# Side-chain changes in a minibinder against RsbW

The starting design was a helical minibinder of 65 residues, modelled against a largely helical surface of the serine/threonine-protein kinase RsbW from Thalassococcus. All structures and binding outcomes described here were predicted, not measured.

Target sequence: MLADTALMVQDETIKPHGRGSAFETVMEPDFLAVRNTSLKIDNHLAAHQLPADDHQNCSIALTEALNNIVEHGFANLDSGEIRIALTVGVTTIRAVLTDDGRAMPGFQLPEGAAPDPIDLPEGGFGWFMIKSLSRSQTYERCGEMNVLTLEFSRGPAN

Starting binder sequence: NGRYELPDTAKRLIAGGNIEVAAELIRQFFKYFDPESREEIREIVEATGNPELIEAFREAEAAVQ

The two are predicted to dock like this:
Amino acid sequence: MLADTALMVQDETIKPHGRGSAFETVMEPDFLAVRNTSLKIDNHLAAHQLPADDHQNCSIALTEALNNIVEHGFANLDSGEIRIALTVGVTTIRAVLTDDGRAMPGFQLPEGAAPDPIDLPEGGFGWFMIKSLSRSQTYERCGEMNVLTLEFSRGPAN
Amino acid sequence: NGRYELPDTAKRLIAGGNIEVAAELIRQFFKYFDPESREEIREIVEATGNPELIEAFREAEAAVQ
């Protein structure tokens, strides 16, 4: 076997200690599925002995991102798919959220906001959390797919 | 969806040590909290003894009076 196998392991930046650093799941684009997927993400993150704030940052930001995708990407659509790929590296947690919904115009505030949008800034809260808790955010529309990449810093395991 | 979880998010940020983000969340969104949640946030903020959180809370509380 060539050193290329070791490079594949190092792409995750976590030595193989019997725990995978990668997690992938597919969900339907509804809010119940966001809750269920958030639980799966939390279970995966818990296996990595992250500092509490690193775990919470990722959990909160990903839940808000998934809620935004469902709300804005799939409003009035009967079906679709959201794919989540999460990689826990040595210094970075990377999440790639892929969906076949409508293009997301840069996490704009929700249309048809709550009866008093200034008192309930939907979308604005979600953007605040995503941008505050992640190190970087990148969005691309690739054909009929949206790709949102979020990166989070992580501290050393103790 | 997350709107009714604003006070819980503030509590989670404080518990996780995200002081600067928690303070800013309180400054911007405290006015949307229900009265019970405002009191819970007061208790938590005061228990931390953290000057930045205490200042953010007092500013936010004053702004809703």

Residues below belong to the binder unless assigned to the target. On the first helix, L6 lay against target F125, T9 met target I60 and M129, and R12 hydrogen-bonded to target S59. On the second, V21, E24, L25 and F29 covered a hydrophobic patch formed by target F125, F128, M129 and L133, while Y32 reached target L120. From the loops, R3 formed a salt bridge with target E122, and N18 a hydrogen bond with target N57.

## 1. Position 32

The first step changed Y to F at position 32, in the second helix, and the calculation was indifferent. The tyrosine had rested on target L120, whereas the phenylalanine only grazed target P117 in a shifted pose. Gains and losses elsewhere may have cancelled out. The starting design was retained.

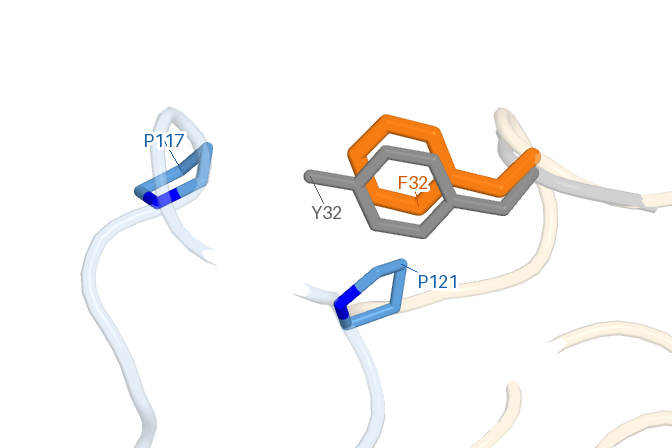
Y to F at position 32, with the old binder overlaid on the new pose, the old side chain gray, the new one orange, and target P117 and P121 blue. The close-ups each come from a single predicted structure, whose polar contacts are dashed; the discussion ignores those that don't recur across predictions.

## 2. Position 18

Changing N to K at position 18, in the loop between the first two helices, was predicted to boost binding. The lysine kept the hydrogen bond to target N57, added a salt bridge to target D53 and a hydrogen bond to its backbone, and lay along target Q56, N57 and L133. Its length and positive charge probably suited an acidic site that asparagine had not reached. This became the best design so far.

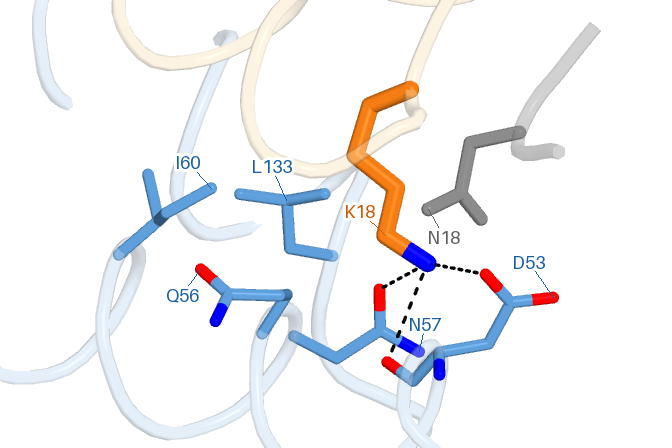
N to K at position 18, with target D53, Q56, N57, I60 and L133.

## 3. Position 54

The mutation of I to K at position 54, in the fourth helix, was disfavored by the calculation and dropped. The isoleucine had no persistent target contact, and the variant could not be placed reliably. Contacts did not explain this, although a charge might have disturbed the binder's own packing.

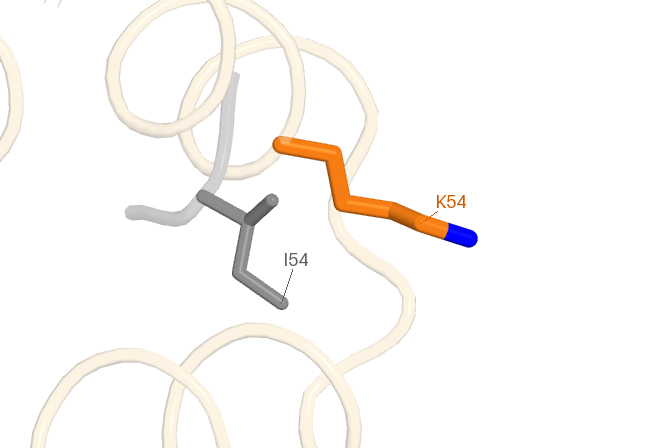
I to K at position 54, with no target residue close enough to show.

## 4. Position 48

Changing T to S at position 48, in the third helix, was predicted to diminish binding and was not kept. The threonine made no lasting contact with the target, and the variant's pose was uncertain, so the interface offered no explanation.

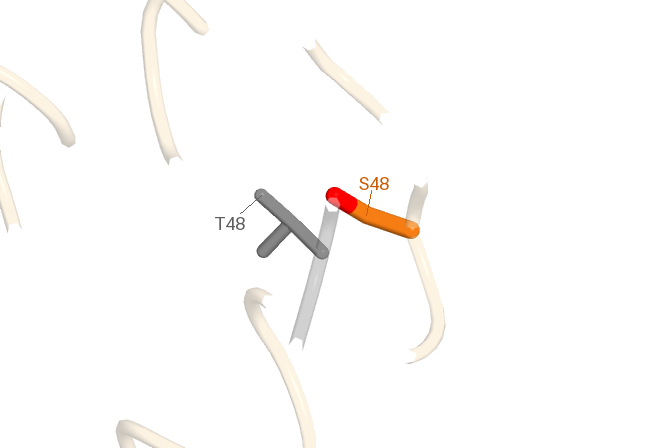
T to S at position 48, with no target residue in range.

## 5. Position 25

The mutation of L to F at position 25, in the second helix, was strongly disfavored by the calculation and discarded. The leucine had nestled against target F125 and F128, but no dependable pose emerged with phenylalanine. A larger, rigid ring may have fitted poorly beside these aromatic residues.

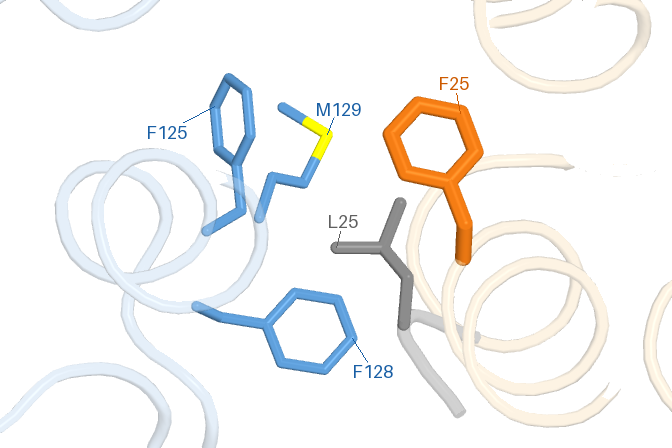
L to F at position 25, with target F125, F128 and M129.

## 6. Position 12

Changing R to Y at position 12, in the first helix, was predicted to diminish binding. In the best design so far, the arginine formed a salt bridge with target E64, which neutral tyrosine could not reproduce. That loss was a plausible cause, though the variant's placement was uncertain. R12 stayed.

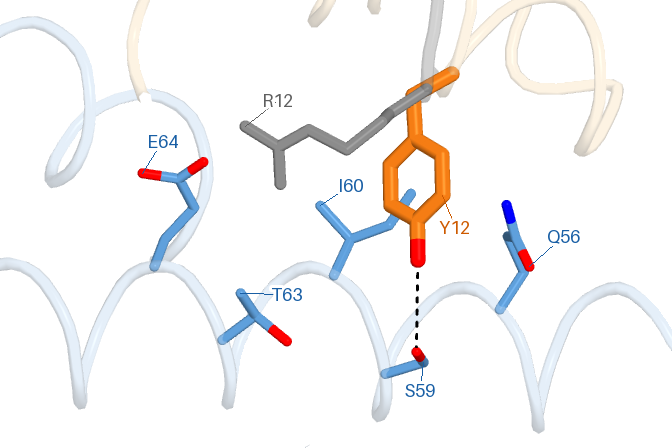
R to Y at position 12, with target Q56, S59, I60, T63 and E64.

## 7. Positions 3 and 9

This step combined R to L at position 3 with T to Y at position 9, and the calculation strongly disfavored it. R3 had touched target F31, and T9 had sat against target F125 and M129. The variant had no reliable pose. Lost charge in the loop or added bulk on the helix could have been responsible, and neither mutation was kept.

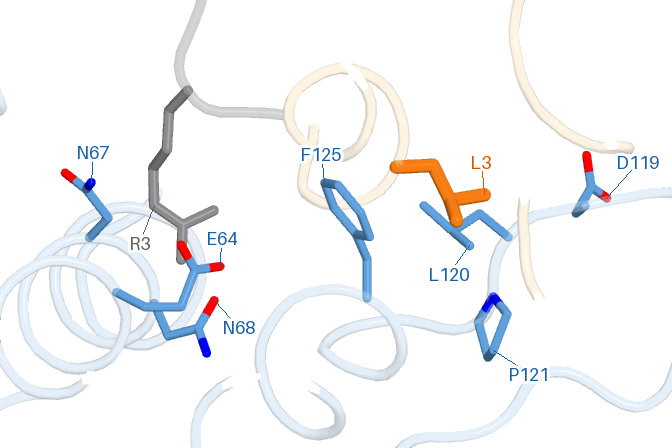
R to L at position 3, overlaid on the earlier pose, with target residues including E64, N67, N68 and F125.

## 8. Positions 21 and 28

Together, V to W at position 21 and Q to F at position 28 were predicted to diminish binding greatly. Both original residues met target F128 from the second helix, and V21 also met target S132. The aromatic replacements may have crowded this surface, but there was no trustworthy pose to confirm it. The pair was set aside.

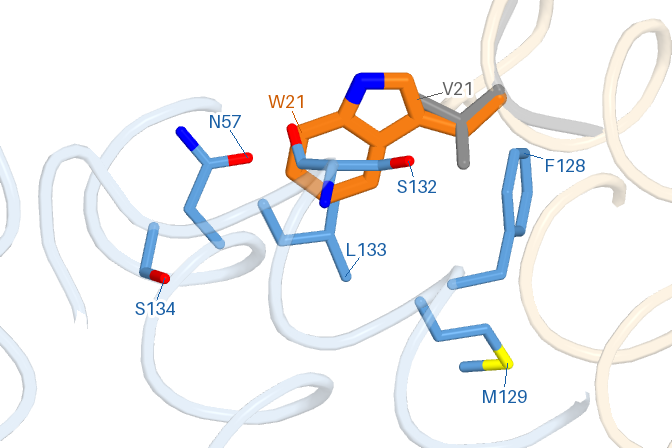
V to W at position 21, overlaid on the earlier pose, with target residues including F128, M129, S132 and L133.

## 9. Positions 4 and 29

The pairing of Y to M at position 4 with F to V at position 29 was disfavored by the calculation and dropped. Y4, in the opening loop, had only brushed target N67, E71 and F125, whereas F29 had lain against target L120, F125 and F128. Valine might have left that hydrophobic surface uncovered, but the new pose was uncertain and the two effects were inseparable.

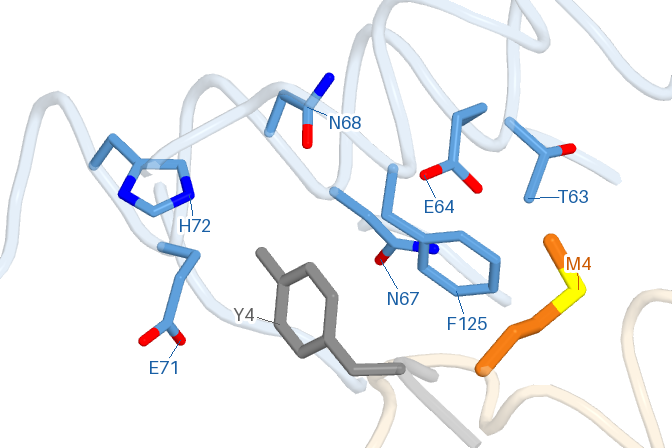
Y to M at position 4, overlaid on the earlier pose, with target residues including N67, E71 and F125.

## 10. Positions 9, 13 and 24

Combining T to Y at position 9, L to V at position 13 and E to Y at position 24 was predicted to diminish binding sharply. T9 had contacted target F125 and M129, L13 target I60 and M129, and E24 target F128. The variant could not be placed with confidence, perhaps because several side chains changed shape over one patch. None was carried forward.

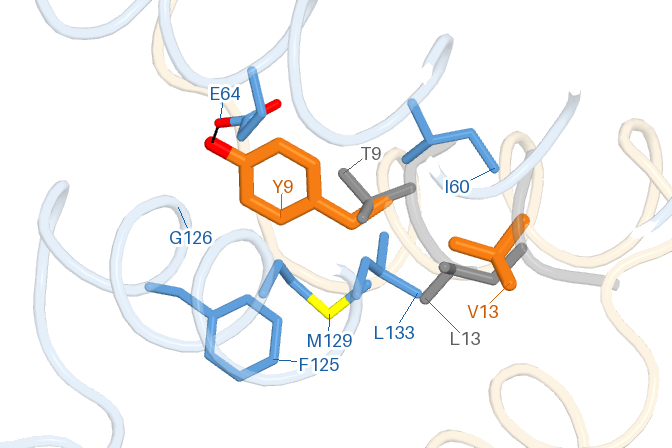
T to Y at position 9 and L to V at position 13, with target residues including I60, F125 and M129.

## 11. Positions 6, 9 and 37

Combining L to F at position 6, T to S at position 9 and S to D at position 37 was predicted to boost binding substantially. F6 met target F125 as leucine had, now ring against ring. S9 stayed against target F125 and M129 and added a hydrogen bond to target E64. Position 37, in the third helix, had no stable target contact before or after. Elsewhere, Y4 settled against target F125, R12 against target T63, and L25 against target M129.

The aromatic pairing and the new hydrogen bond were both plausible contributors, but this step could not apportion credit. All three mutations entered the best design so far.

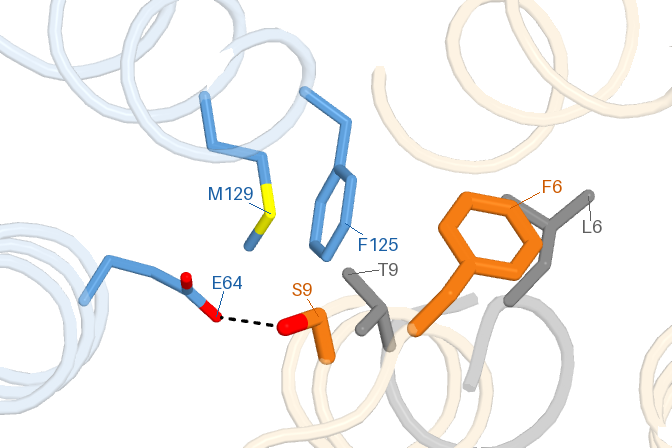
T to S at position 9 and L to F at position 6, with target E64, F125 and M129.

## 12. Position 5

The mutation of E to S at position 5, in the opening loop, was favored by the calculation and kept. Both residues merely skimmed target F125, so any benefit was probably indirect. The G2 backbone gained a hydrogen bond to target R35, Y4 traded target N67 and F125 for that same arginine, and Y32 hydrogen-bonded to the backbone of target P117.

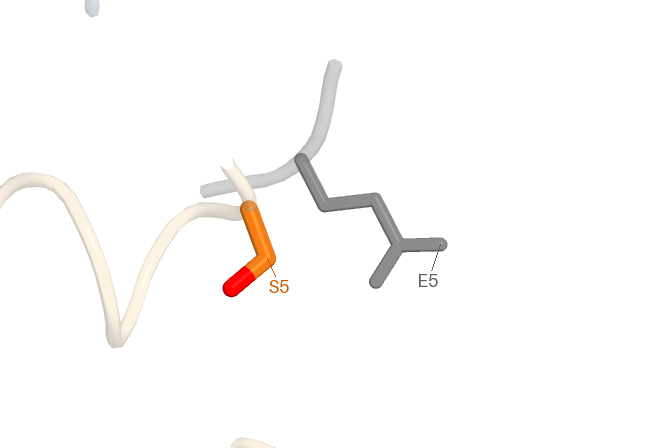
E to S at position 5, with no target residue near enough to draw.

## 13. Position 25

Changing L to F at position 25 in the updated design was predicted to diminish binding greatly. Both side chains met target F125, F128 and M129, but among other shifts, S9 lost contact with target F125 and L13 with target L133. The larger ring may have kept its place at its neighbours' expense. L25 was retained.

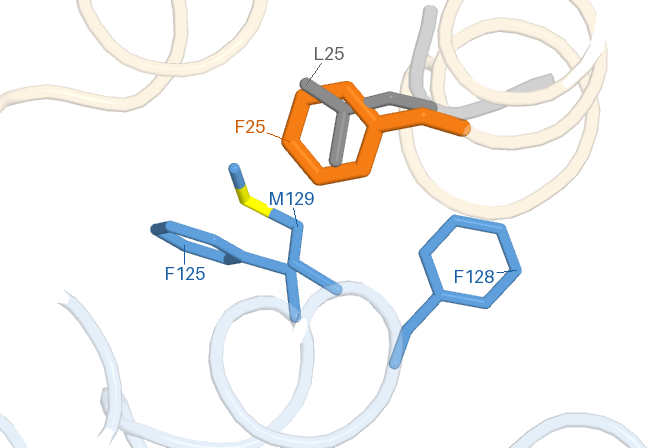
L to F at position 25, beside target F125, F128 and M129.

## 14. Position 13

The mutation of L to V at position 13, in the first helix, was strongly disfavored by the calculation and discarded. Leucine had spanned target I60, M129 and L133, whereas valine reached only the methionine. K18 also lost its hydrogen bond to the backbone of target D53. Valine was probably too short for this hydrophobic surface, and it is generally less suited to helices.

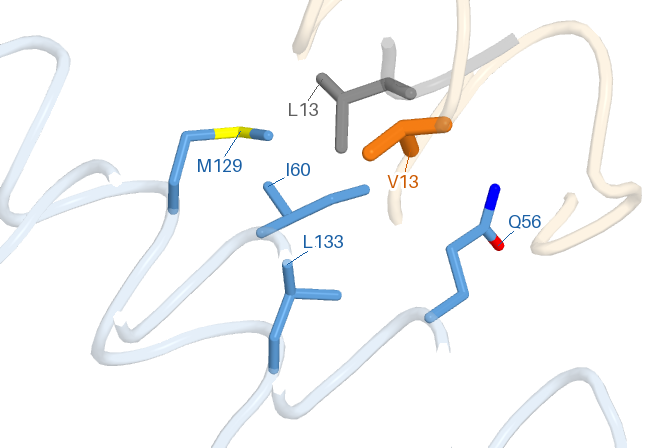
L to V at position 13, with target Q56, I60, M129 and L133.

## 15. Positions 4 and 33

Together, Y to P at position 4 and F to L at position 33, both in loops, were favored by the calculation and carried forward. Y4 had rested on target R35 and T63, while proline only grazed target N67 and F125. L33 gave up the phenylalanine's contact with target F125. Although R12 gained a hydrogen bond to target Q56, those gained in step 12 disappeared, so contacts explained the outcome poorly. Proline may have usefully stiffened the loop.

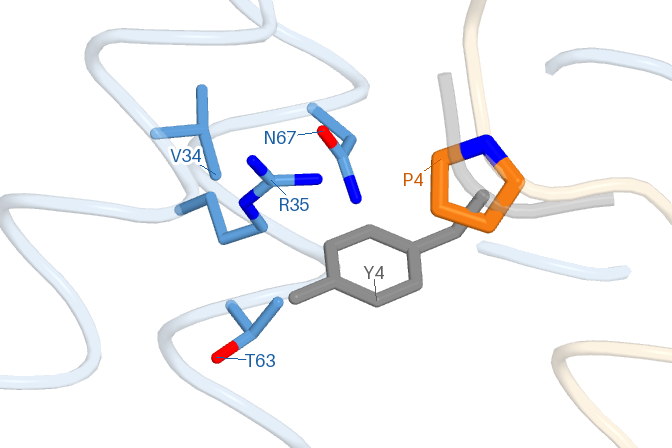
Y to P at position 4, with target V34, R35, T63 and N67.

## 16. Position 18

Reverting K to N at position 18 was predicted to diminish binding markedly. Asparagine held only the hydrogen bond to target N57, losing the links to target D53, Q56 and L133. R12 also lost its hydrogen bonds to target Q56 and S59. This suggested that the lysine anchored this edge of the interface, and it stayed.

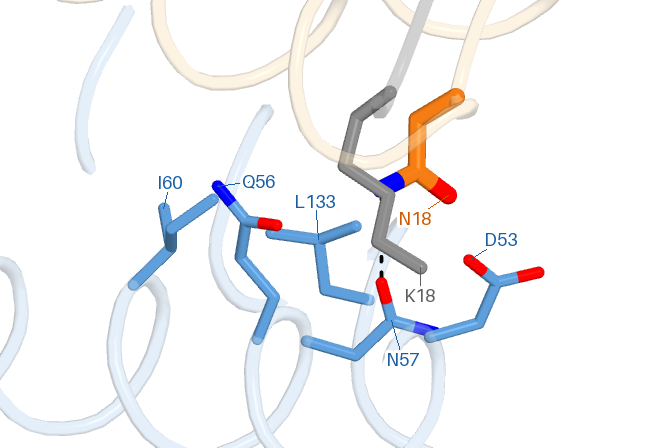
K to N at position 18, with target D53, Q56, N57, I60 and L133.

## 17. Positions 13 and 25

The pairing of L to H at position 13 with L to F at position 25 was strongly disfavored by the calculation and dropped. L13 had covered target I60, M129 and L133, and L25 target F125 and F128. The variant had no dependable pose. Polar histidine may have suited this surface poorly, although F25 alone had been costly in earlier designs.

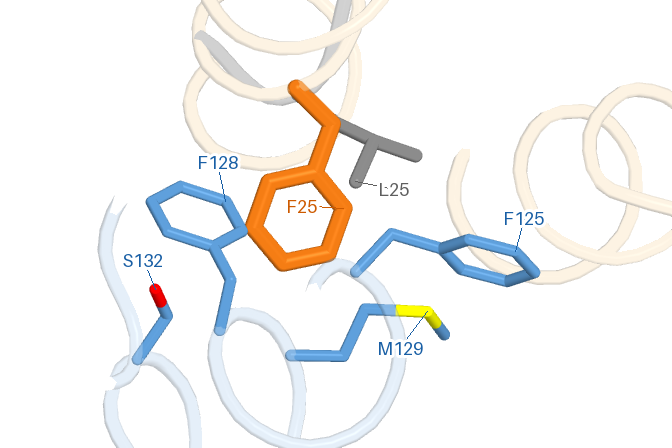
L to F at position 25, overlaid on the earlier pose, with target F125, F128, M129 and S132.

## 18. Position 32

Changing Y to V at position 32 left predicted binding about the same. The tyrosine had leaned on target P115, and valine made no lasting target contact. Together with step 1, this suggested that neither the hydroxyl nor the ring mattered much. The best design so far kept Y32.

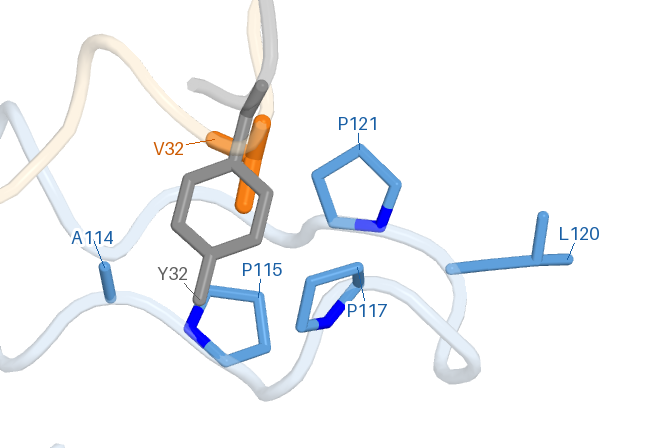
Y to V at position 32, with target A114, P115, P117, L120 and P121.

## 19. Positions 6 and 25

Together, F to L at position 6 and L to F at position 25 were predicted to diminish binding greatly. L6 still met target F125, and F25 added target M129 to its contacts with target F125 and F128. However, S9 lost contact with target F125, as in step 13. Crowding by F25 could again have contributed, but the effect of L6 was not isolated. Neither was kept.

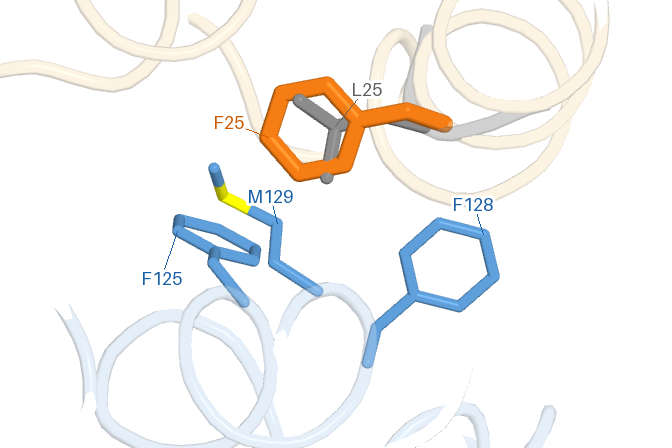
L to F at position 25, shown with target F125, F128 and M129.

## The resulting design and the target's preferences

The best design overall came from step 15 and was strongly favored over the start by the calculation. It carried P4, S5, F6, S9, K18, L33 and D37.

Final binder sequence: NGRPSFPDSAKRLIAGGKIEVAAELIRQFFKYLDPEDREEIREIVEATGNPELIEAFREAEAAVQ

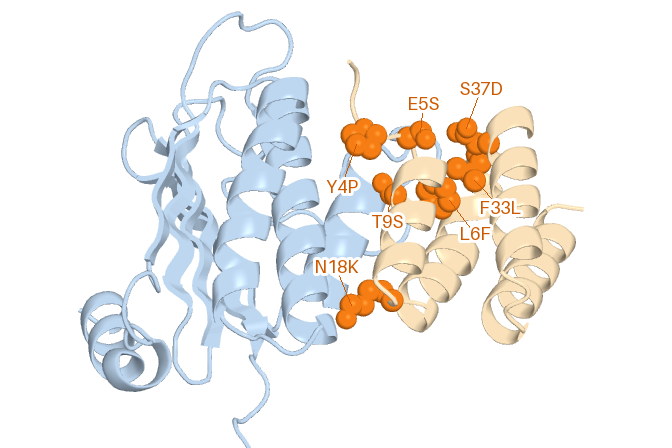
The final complex, with the target pale blue, the binder pale orange and side chains that differ from the start as orange spheres.

The predictions favored a closely fitted hydrophobic face over target I60, F125, F128, M129 and L133. Leucine was preferred at positions 13 and 25, where valine at the former seemed too short and phenylalanine at the latter too bulky. Aromatic F6 and F29 and a small S9 completed this face, although they were tested only in combinations.

Around it, the predictions favored long, positively charged side chains. The clearest case was K18, reaching target D53 and N57, followed by R12, which ended up hydrogen-bonded to target Q56 and S59. R3 formed salt bridges with target E64 and E71 in the final model, but was never varied alone. Serine was preferred to glutamate at position 5, and position 32 tolerated both replacements tried.

The calculation disfavored combinations that placed large aromatics at positions 9, 21, 24 or 28, as well as serine at position 48 and lysine at position 54, away from the interface. For this target, matching side-chain size to the hydrophobic patch and keeping the flanking positive charges appeared to matter more than adding bulk.